# Reading a Repeat-Protein Groove: Mutations in a Small Binder

The target is a tetratricopeptide repeat protein from Candidatus Lokiarchaeota archaeon, and the sequence used here may be one domain of it. Proteins of this family stack pairs of helices into a curved scaffold that often serves as a docking surface for other proteins.

Target sequence: MTNEIDSLKNILKQNNKDIDIWIKLGYAYIQNLEYIKAIGAYNEALKLNPEDAINWHNLGYVYYEIEAYDKAIIALNEAIKINPKLAISWRELSSIYNDIENFEKAIETSKKALEINDRDECIWTNLGSAYYNTKQYDKAITSLKKALEIVPNLKFTEKVLKLAENAKKAKFGSKF

The site runs along several of the target's helices and the loops between them. One part is greasy and aromatic, with Tyr27, Ile30, Leu33 and Tyr61. A middle stretch is rich in acid: Glu65, Glu92, Asp99, Glu101, Asp120 and Glu121. Near the end of the chain, Tyr132, Phe156, Val160 and Leu163 form a second greasy patch, with Lys155 and Lys159 beside it.

The binder is a 71-residue minibinder with strands, a loop around residues 43 to 46, and a long helix from about residue 50 onward.

Starting design: MSYPDFEVLDIERIGRSDTMSTYLITFRYRGREYQRRARFSRVFVDNLEDVRNAFEEVDYIRHIRFIRRYD

Backbone model:
Amino acid sequence: MTNEIDSLKNILKQNNKDIDIWIKLGYAYIQNLEYIKAIGAYNEALKLNPEDAINWHNLGYVYYEIEAYDKAIIALNEAIKINPKLAISWRELSSIYNDIENFEKAIETSKKALEINDRDECIWTNLGSAYYNTKQYDKAITSLKKALEIVPNLKFTEKVLKLAENAKKAKFGSKF
Amino acid sequence: MSYPDFEVLDIERIGRSDTMSTYLITFRYRGREYQRRARFSRVFVDNLEDVRNAFEEVDYIRHIRFIRRYD
Repeated sequence: MTNEIDSLKNILKQNNKDIDIWIKLGYAYIQNLEYIKAIGAYNEALKLNPEDAINWHNLGYVYYEIEAYDKAIIALNEAIKINPKLAISWRELSSIYNDIENFEKAIETSKKALEINDRDECIWTNLGSAYYNTKQYDKAITSLKKALEIVPNLKFTEKVLKLAENAKKAKFGSKF
Repeated sequence: MSYPDFEVLDIERIGRSDTMSTYLITFRYRGREYQRRARFSRVFVDNLEDVRNAFEEVDYIRHIRFIRRYD
């Protein structure tokens, strides 16, 4: 049932310059997992106001969801340029940088996000994962434990923590 | 965390490199079935339960990853 989408589209038939309706349409498309259509709605909103950090962020989120990593990074950097305190944009960048294995940038962007909001367990997990992949096991363990303090019983985070602990122990034990 | 109307139905590995595996995840969301590609490190994810946990914890639809300006 997409009565909200149909209603928003009808409003835009009468006036396609209403930025708030384009934004609401973008939200509705995201909620329905219609990512290509969401891109279209956010592009129309950004034509009407290109200085909207939230719309740039949501465009970056949608590009990430369809694995358009280079476009996602561009959109998220536009969001951060407009609003450098937008922690969720820094978090999305850190997830992308981990996915494309740029672990140094994943660490950098995770730290920026944590300066703004240190209560997001996903950022702590992203940071810990990047520390693990750069063999900084003590820092990985500290970060992953912070994530579990915020939200207990994250099984993925617990697995990464156990891997980091085992890797630290193997490093001590492998003196040849 | 609660994920109303969200359920992973199937997980199929569709790609593998030296460092990453790509999965096709079939899930139900608000009564409809969808498919999504998800890419995970082979270091952290090496069985289907790992994939499910990672998808549900990091990549689930209801986690706050986009911003609504108007509530």

In the starting model, the binder's Phe44 sits in the second greasy patch, its Asp46 and Asp50 pair with the target's Lys159, and its Arg36 pairs with the target's Glu65. Every structure and every outcome below is computed, not measured, so read each effect on binding as a prediction from a model. Each step mutates the best design so far, which changes only when a variant is predicted to beat it.

## p.Phe44Ile and p.Glu57Gly

Problem: Phe44 is in the binder's loop and Glu57 is on its helix. Is the interaction with the target likely to be reinforced by p.Phe44Ile together with p.Glu57Gly?

Solution: No, it is likely undermined, and by a large margin in the prediction. The starting design stays in place. Phe44 packs against the target's Ser129, Tyr132, Phe156, Val160 and Leu163, while Glu57 packs on Leu154, Lys155 and Phe156 and hydrogen-bonds to the backbone of the last two. The variant has no reliable modelled pose. Isoleucine is greasy but not aromatic, and glycine has no side chain to replace glutamate's contacts, so both losses may matter; the pair cannot be separated.

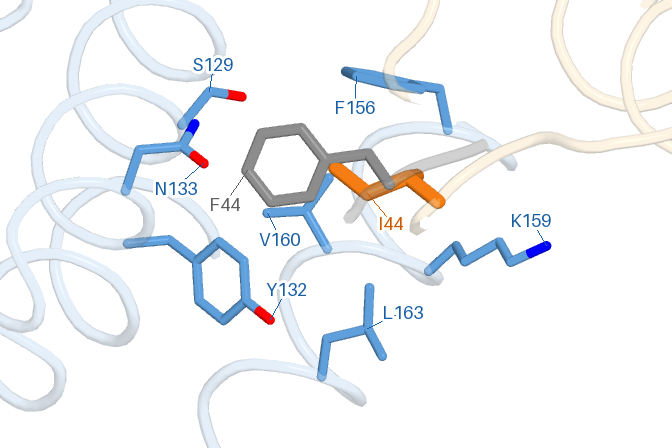
Close-up of p.Phe44Ile, with the old side chain in gray, the new one in orange and target residues including Tyr132, Phe156 and Leu163 in blue. Dashes in these pictures mark polar contacts in a single prediction; the text follows the consensus of the predictions, so the two can differ.

## p.Arg36His, p.Phe44Tyr and p.Arg68Ile

Problem: These mutations touch a strand, the loop and the helix. Can you tell me, is the variant better, worse or the same as the best design so far for binding the target?

Solution: Worse, and far worse by prediction, so none of the three is kept. Arg36 forms a salt bridge with the target's Glu65, Phe44 fills the patch around Phe156, and Arg68 packs on the target's Tyr27. The model gives no dependable placement for the replacements. One plausible factor is charge: histidine is a weaker positive partner for Glu65 than arginine. Which mutation does most of the harm is unknown.

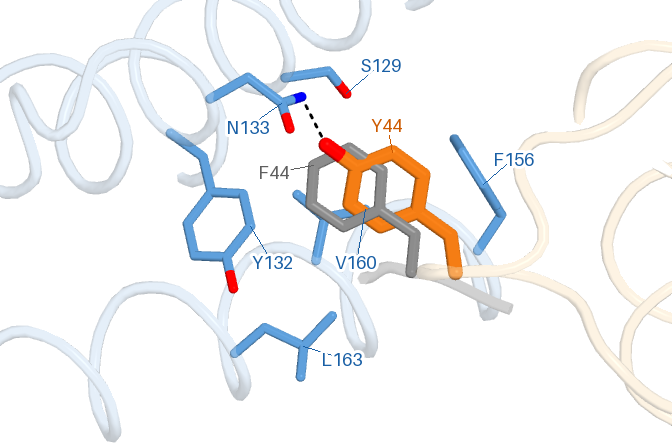
Close-up of p.Phe44Tyr with the target's Ser129, Tyr132, Phe156, Val160 and Leu163.

## p.Phe44Tyr and p.Phe66Tyr

Problem: Two phenylalanines, one in the loop and one on the helix, each gain a hydroxyl. What is the effect on binding to the target?

Solution: Negative, according to the prediction, and the best design so far is unchanged. Phe44 sits among Tyr132, Phe156, Val160 and Leu163 of the target, and Phe66 packs on the target's Ile30 and Tyr61. No trusted pose shows where the tyrosines go. Both keep the aromatic ring, so the likeliest trouble is a polar group added to greasy surroundings, at one site or both.

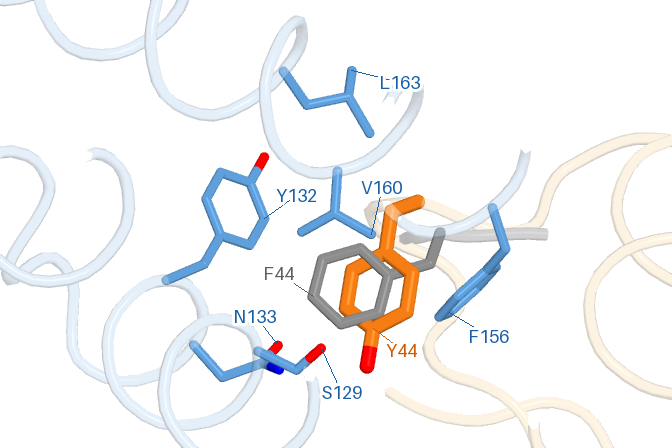
Close-up of p.Phe44Tyr with target residues including Ser129, Tyr132, Phe156 and Leu163.

## p.Asp50Tyr and p.Phe66Met

Problem: Both positions are on the binder's helix, one near its start and one near its end. Assess whether this pair of mutations damages binding to the target.

Solution: It does; predicted binding suffers badly, and the pair is dropped. Asp50 packs on the target's Lys159 and forms a salt bridge with it, while Phe66 packs on Ile30 and Tyr61. The variant's modelled interface is too uncertain to read. Tyrosine has no negative charge to offer Lys159, and methionine is greasy but lacks a ring. Either loss could contribute.

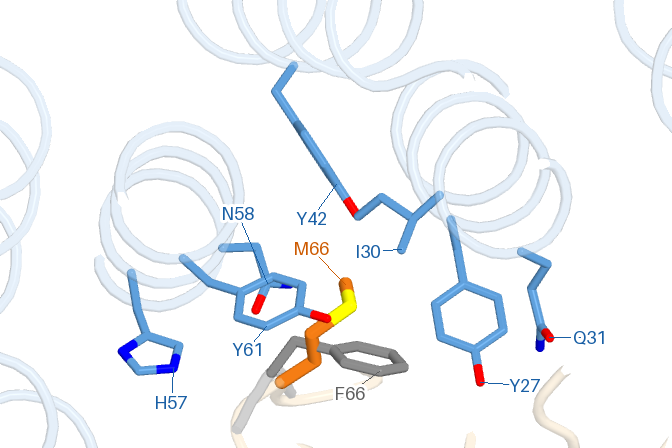
Close-up of p.Phe66Met with the target's Tyr27, Ile30, His57, Asn58 and Tyr61.

## p.Tyr34Leu, p.Arg39Ile and p.Ile67Ser

Problem: Two strand residues and one helix residue change together. What is the binding verdict on this trio?

Solution: Indifferent: no real change is predicted, so the starting design remains the reference. Leu34 still packs on the target's Leu33, as Tyr34 does. Arg39 gives up a hydrogen bond to the backbone of Asp99, though Ile39 packs on that residue. Ile67 packs on Ile54, His57, Leu86 and Ile88 and makes a backbone hydrogen bond to Asn58; Ser67 keeps only the packing on Ile54. The pose also shifts: the binder's Asn53 gains Phe156, while Phe27 and Tyr29 lose Leu33 and Val45 loses Phe156. These contacts, mostly losses, do not explain an even result.

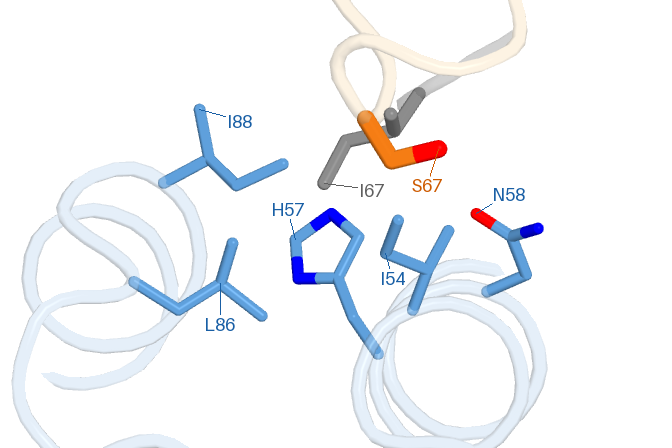
Close-up of p.Ile67Ser with the target's Ile54, His57, Asn58, Leu86 and Ile88.

## p.Arg36Trp, p.Glu57Lys and p.Ile64Met

Problem: One strand residue and two helix residues are replaced. Is the interaction with the target likely to be reinforced?

Solution: No, it is likely undermined, with a large predicted loss, and nothing carries forward. Arg36 pairs with the target's Glu65, Glu57 reaches Leu154, Lys155 and Phe156, and Ile64 makes a backbone hydrogen bond to Arg91. The replacements have no pose worth interpreting. Charge offers a reasonable inference: tryptophan cannot pair with Glu65, and Lys57 would bring a positive charge close to the target's Lys155. The three effects remain tangled.

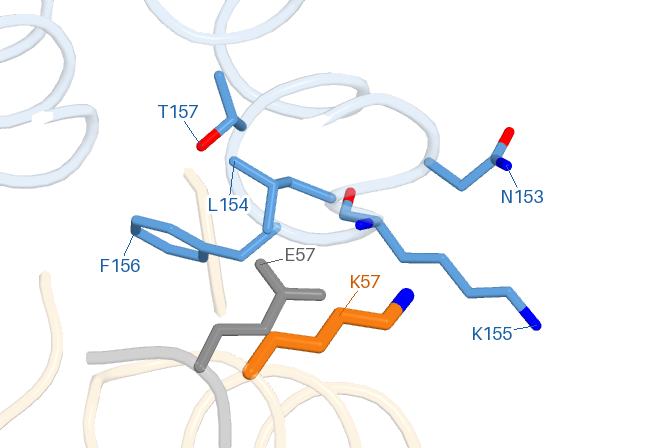
Close-up of p.Glu57Lys laid onto the earlier design's pose, with the target's Asn153, Leu154, Lys155, Phe156 and Thr157.

## p.Phe44Leu and p.Asp50Asn

Problem: The loop phenylalanine becomes leucine and the helix aspartate becomes its neutral relative. Is the variant better, worse or the same as the best design so far?

Solution: Worse, by prediction, so the starting design still leads. Phe44 lies against Ser129, Tyr132, Phe156, Val160 and Leu163 of the target, and Asp50 forms a salt bridge with Lys159. The new side chains cannot be placed with confidence. Leucine is greasy but has no aromatic ring, and asparagine has no charge for Lys159. Both are sensible suspects, and neither is isolated.

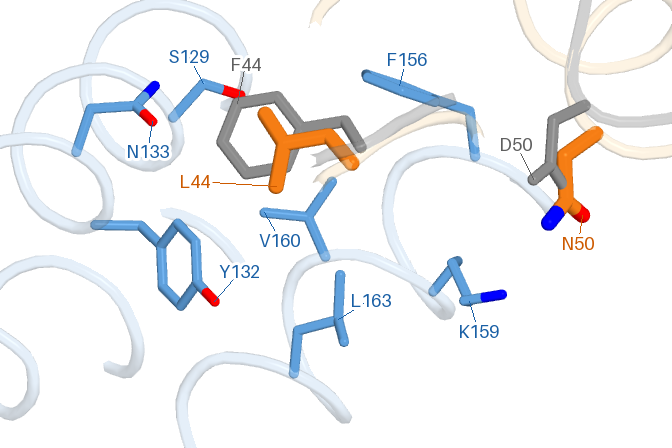
Close-up of p.Phe44Leu and p.Asp50Asn with target residues including Tyr132, Phe156, Lys159 and Leu163.

## p.Asp46Ser and p.Asp59Pro

Problem: One aspartate is in the binder's loop and the other is on its helix. What is the effect of replacing both?

Solution: Neutral, in the computed ranking, and the mutations are not adopted. Asp46 has a salt bridge with the target's Lys159, which Ser46 only grazes. Asp59 sits near the target's Glu65, a like charge, and Pro59 has no lasting contact with the target. Glu57 also stops packing on Lys155. Removing the repulsion near Glu65 may offset the lost salt bridge, though the paired mutations leave that untested.

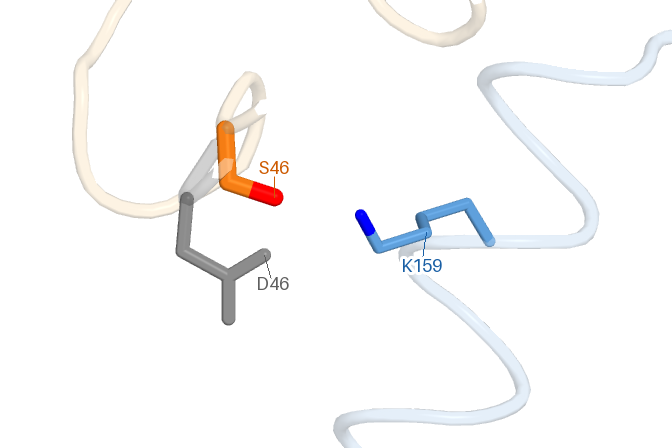
Close-up of p.Asp46Ser with the target's Lys159.

## p.Met1Gly, p.Arg69Asp and p.Tyr70Phe

Problem: One mutation is at the binder's first residue and two are near the end of its helix. Assess whether they damage binding to the target.

Solution: They don't; predicted binding improves, and this variant becomes the best design so far. Residue 1 has no steady target contact before or after. Arg69 makes a backbone hydrogen bond to Tyr27, a salt bridge with Asp52 and packing on Ile54; Asp69 instead pairs with the target's Arg91. Tyr70 hydrogen-bonds to and packs on Asp20, whereas Phe70 packs on Ile23 and Tyr27.

The pose shifts too. The binder's Arg37 gains a salt bridge with Glu67, and Arg62 now packs on Tyr61 and Tyr64. Val45 and Glu57 lose packing on Phe156, and Arg65 loses a backbone hydrogen bond to His57. A greasy ring against Ile23 and Tyr27 may help, but the gain belongs to the set.

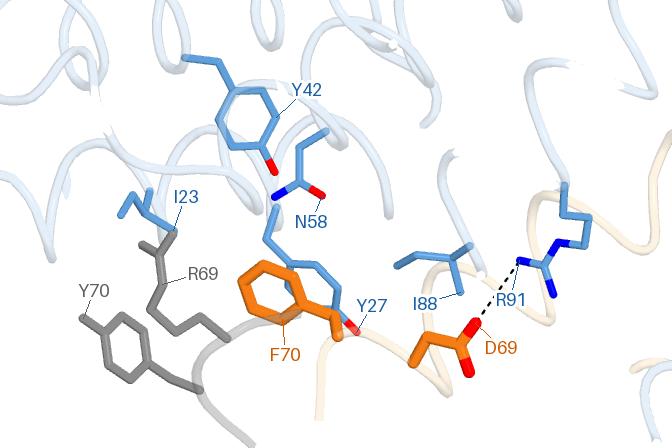
Close-up of p.Tyr70Phe and p.Arg69Asp, the old binder laid onto the new pose, with target residues including Ile23, Tyr27, Asn58 and Arg91.

## p.Tyr34Ala, p.Ile61Leu and p.Arg62Asn

Problem: A strand residue and two neighbours on the helix change. What is the binding verdict?

Solution: Unfavorable: weaker binding is predicted, and the variant is set aside. Tyr34 packs on the target's Leu33, but Ala34 has no steady contact. Ile61 only brushes Cys122, and Leu61 loses even that. Arg62 packs on Tyr61 and Tyr64 and pairs with Glu65 and Glu92; Asn62 packs on Arg91 and Cys122 instead. Arg37 loses its salt bridge with Glu67, while Asp50 gains packing on Lys159 and Phe66 on His57. The neutral asparagine's loss of two salt bridges is a likely contributor, alongside the shortened residue 34.

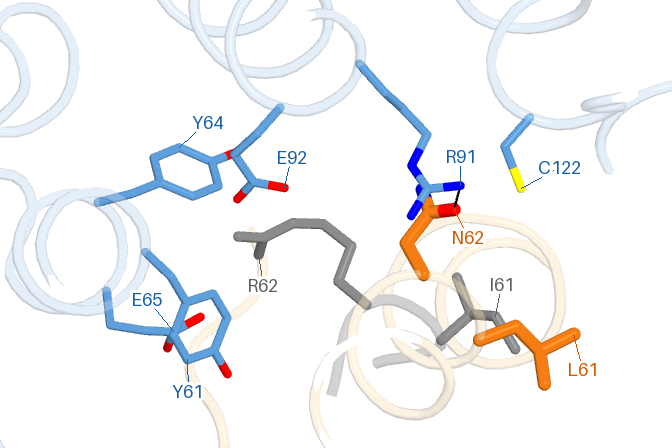
Close-up of p.Arg62Asn and p.Ile61Leu with the target's Tyr61, Tyr64, Glu65, Arg91, Glu92 and Cys122.

## p.Val58Leu and p.His63Met

Problem: Both mutations are on the binder's helix. Is the interaction with the target likely to be reinforced?

Solution: Yes, it is likely reinforced, with a large predicted gain, and both mutations carry forward. Leu58 packs on the target's Phe156, as Val58 does. His63 packs on Ile30, Gln31 and Leu33 and makes a backbone hydrogen bond to Tyr61; Met63 touches Leu33, Tyr35 and Tyr61 only lightly. Nearby, Glu57 gains packing on Phe156 and hydrogen bonds to Thr157 and its backbone, but stops packing on Lys155. The extra polar contacts of Glu57 may account for part of the gain. The two mutations are not tested apart.

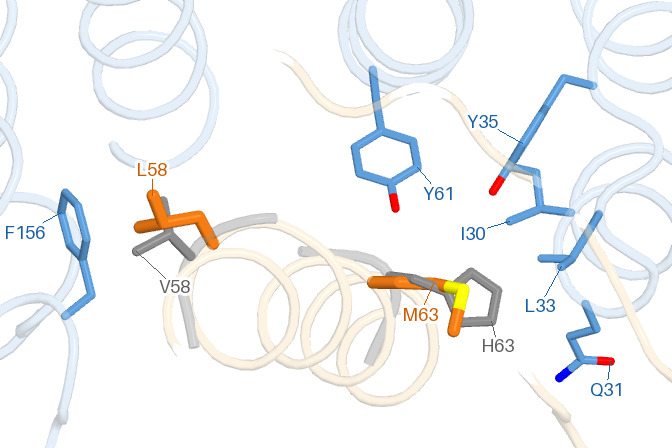
Close-up of p.His63Met and p.Val58Leu with target residues including Ile30, Leu33, Tyr61 and Phe156.

## p.Arg16Glu and p.Asp69Arg

Problem: One mutation is on the binder's first strand and the other restores arginine near the end of the helix. Is the variant better, worse or the same as the best design so far?

Solution: Worse, by prediction, so Arg16 and Asp69 stay. Residue 16 has no steady target contact either way. Asp69 has none in this model either, while Arg69 hydrogen-bonds to the target's Asn58 and packs on Ile88. The binder's Ile67 also gains a backbone hydrogen bond to Tyr27. The visible contacts increase, so they do not explain the decline.

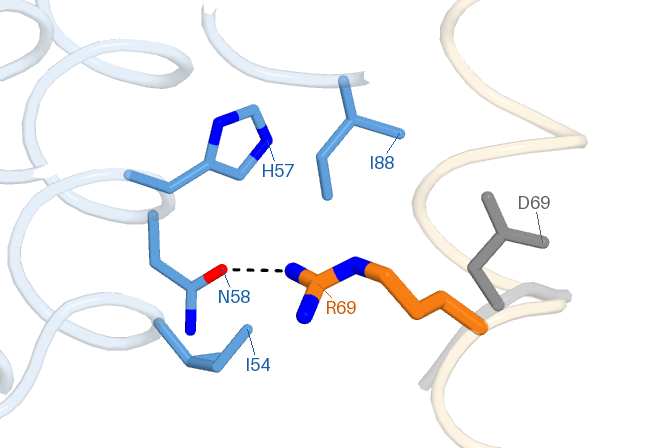
Close-up of p.Asp69Arg with the target's Ile54, His57, Asn58 and Ile88.

## p.Tyr29Phe, p.Arg62Glu and p.Phe66Leu

Problem: A strand tyrosine, a helix arginine and a helix phenylalanine are all replaced. What is the effect on binding?

Solution: Negative, and strongly so in the prediction; the best design so far is retained. Tyr29 packs on the target's Leu33. Arg62 packs on Tyr61 and Tyr64 and pairs with Glu65 and Glu92. Phe66 packs on Tyr27, Ile30, Asn58 and Tyr61. The variant yields no modelled pose to rely on. Glu62 would set a negative charge against two target glutamates, a likely source of repulsion, but the other mutations may also contribute.

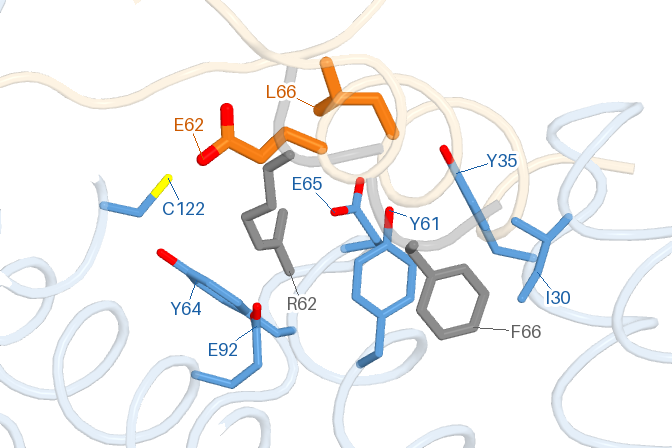
Close-up of p.Phe66Leu and p.Arg62Glu laid onto the earlier design's pose, with target residues including Ile30, Tyr61, Glu65 and Glu92.

## p.Val43Ile and p.Asn53Asp

Problem: A loop valine grows slightly, and a helix asparagine becomes charged. Assess whether this damages binding to the target.

Solution: It does; predicted binding suffers, and the mutations are not kept. Yet Ile43 packs on the target's Tyr132 just as Val43 does, and Asp53 packs on Lys155 just as Asn53 does. The binder's Arg32 even gains packing on the target's Met1. An acid beside Lys155 looks reasonable on charge alone, so these contacts leave the result unexplained.

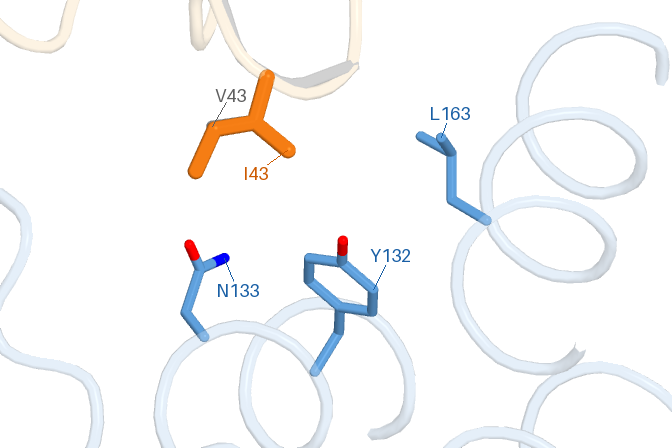
Close-up of p.Val43Ile with the target's Tyr132, Asn133 and Leu163.

## p.Arg62Asn and p.Arg65Lys

Problem: Two arginines on the same helix change, one to a neutral residue and one to another positive residue. What is the binding verdict?

Solution: Unfavorable: much weaker binding is predicted, and both arginines remain. Arg62 packs on Tyr61 and Tyr64 and pairs with Glu65 and Glu92. Arg65 pairs with Asp120 and Glu121 and packs on Cys122, despite lying near the like-charged Arg91. The altered interface has no trustworthy model. Asparagine cannot supply Arg62's charge, a plausible part of the loss; lysine does keep its charge, so the role of residue 65 is less clear.

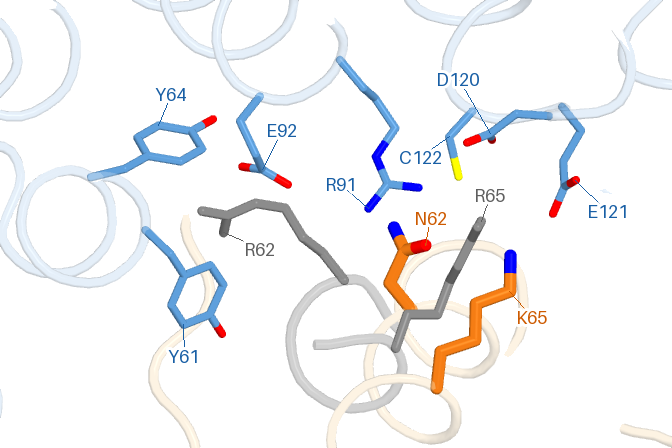
Close-up of p.Arg62Asn and p.Arg65Lys with target residues including Tyr61, Tyr64, Glu92, Asp120 and Glu121.

## p.Arg37Leu, p.Arg62Tyr and p.Phe70Leu

Problem: Two arginines and the phenylalanine near the binder's end are replaced. Is the interaction with the target likely to be reinforced?

Solution: No, it is likely undermined, and the predicted drop is large. The best design so far stands. Arg37 pairs with the target's Glu67, Arg62 pairs with Glu65 and Glu92, and Phe70 packs on Lys24 and Tyr27. The replacements lack a convincing modelled arrangement. Two positive charges vanish opposite acidic residues, which probably hurts, though the loss of Phe70's ring cannot be excluded.

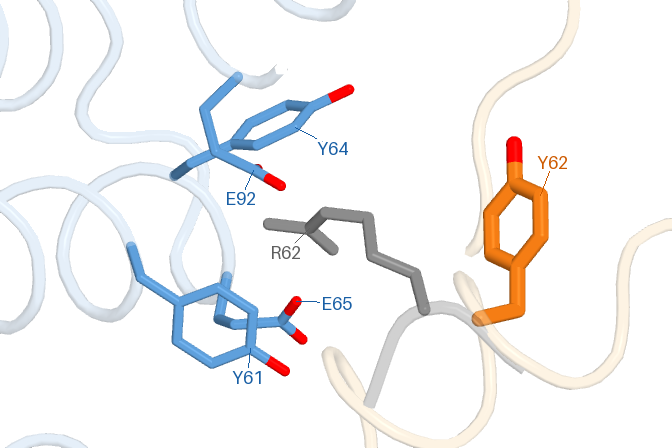
Close-up of p.Arg62Tyr laid onto the earlier design's pose, with the target's Tyr61, Tyr64, Glu65 and Glu92.

## p.Met20Lys, p.Phe44Tyr and p.Phe70Tyr

Problem: A strand methionine becomes lysine, and two phenylalanines become tyrosines. Is the variant better, worse or the same as the best design so far?

Solution: Worse, by a wide predicted margin, so all three original residues remain. Met20 packs on the target's Glu101, Phe44 on the patch around Phe156, and Phe70 on Lys24 and Tyr27. No firm pose emerges for the variant. Lysine's charge should suit Glu101, so charge does not explain a loss there. Polar hydroxyls in the two greasy settings are likelier suspects, still unproven.

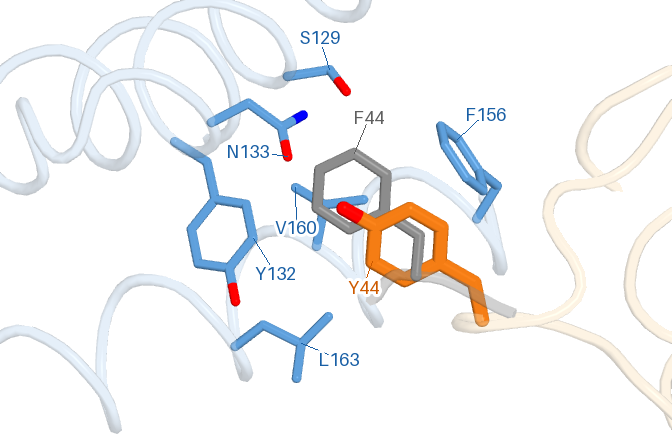
Close-up of p.Phe44Tyr with target residues including Ser129, Tyr132, Phe156 and Val160.

## p.Gly1Met, p.Phe6Leu and p.Ile61Thr

Problem: The first residue returns to methionine, a first-strand phenylalanine becomes leucine, and a helix isoleucine becomes threonine. What is the effect on binding?

Solution: Positive, by prediction, and the variant becomes the new best design so far. Gly1 has no steady target contact, while Met1 lightly touches Val151 and Asn153. Residues 6 and 61 have no steady contact before or after. Elsewhere, Ile67 gains a backbone hydrogen bond to the target's Tyr27, and Tyr29 loses its packing on Leu33. Such small exchanges do not clearly explain the improvement.

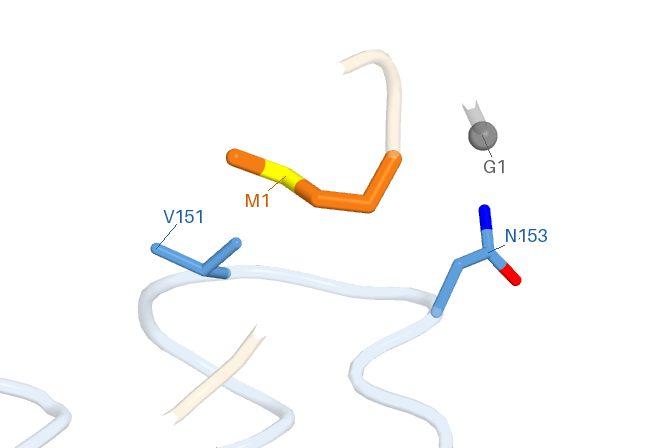
Close-up of p.Gly1Met, the old binder laid onto the new pose, with the target's Val151 and Asn153.

## The final design

This last variant is the overall best, and it is predicted to be far better than the starting design. Met1 is back to its original identity, leaving Leu6, Leu58, Thr61, Met63, Asp69 and Phe70 as the differences.

Final design: MSYPDLEVLDIERIGRSDTMSTYLITFRYRGREYQRRARFSRVFVDNLEDVRNAFEELDYTRMIRFIRDFD

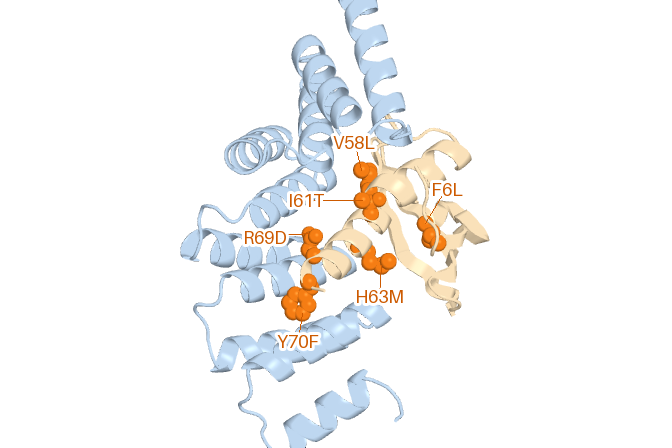
The whole final complex, target in pale blue and binder in pale orange, with the side chains that differ from the start shown as orange spheres.

## What this target wants from a binder

The predictions favor a greasy aromatic anchor at binder position 44, facing the target's Tyr132, Phe156, Val160 and Leu163. Isoleucine, leucine and tyrosine all appear in losing variants there, always with other mutations. Phenylalanine also looks best at position 66, against Tyr27, Ile30 and Tyr61, and at position 70, against Ile23 and Tyr27. Avoid adding a hydroxyl or giving up the ring at these sites.

The acidic middle of the target favors arginine. Arg62 faces Glu65 and Glu92, Arg36 faces Glu65, and Arg65 faces Asp120 and Glu121. Neutral or negative replacements at 62 accompany losses every time. Lysine at 65 is not a safe swap on this evidence, though it is tested only alongside a change at 62.

Near the target's Lys155 and Lys159, acids are favored: keep Asp50 and Glu57. Asp46 seems more negotiable, since its replacement by serine is neutral in company with p.Asp59Pro. At position 34, leucine belongs to a neutral variant and alanine to a losing one, which suggests keeping a side chain large enough to reach Leu33.

Leu58 and Met63 arrive together with the large predicted gain, so they are best kept as a pair. Aspartate at 69 is favored over arginine in both comparisons, but its contacts vary and its neighbours change too. Finally, keeping a contact is no guarantee: p.Val43Ile with p.Asn53Asp preserves the packing and still loses. The predictions favor protecting the aromatic anchors and matched charges first, then testing the quieter positions one at a time.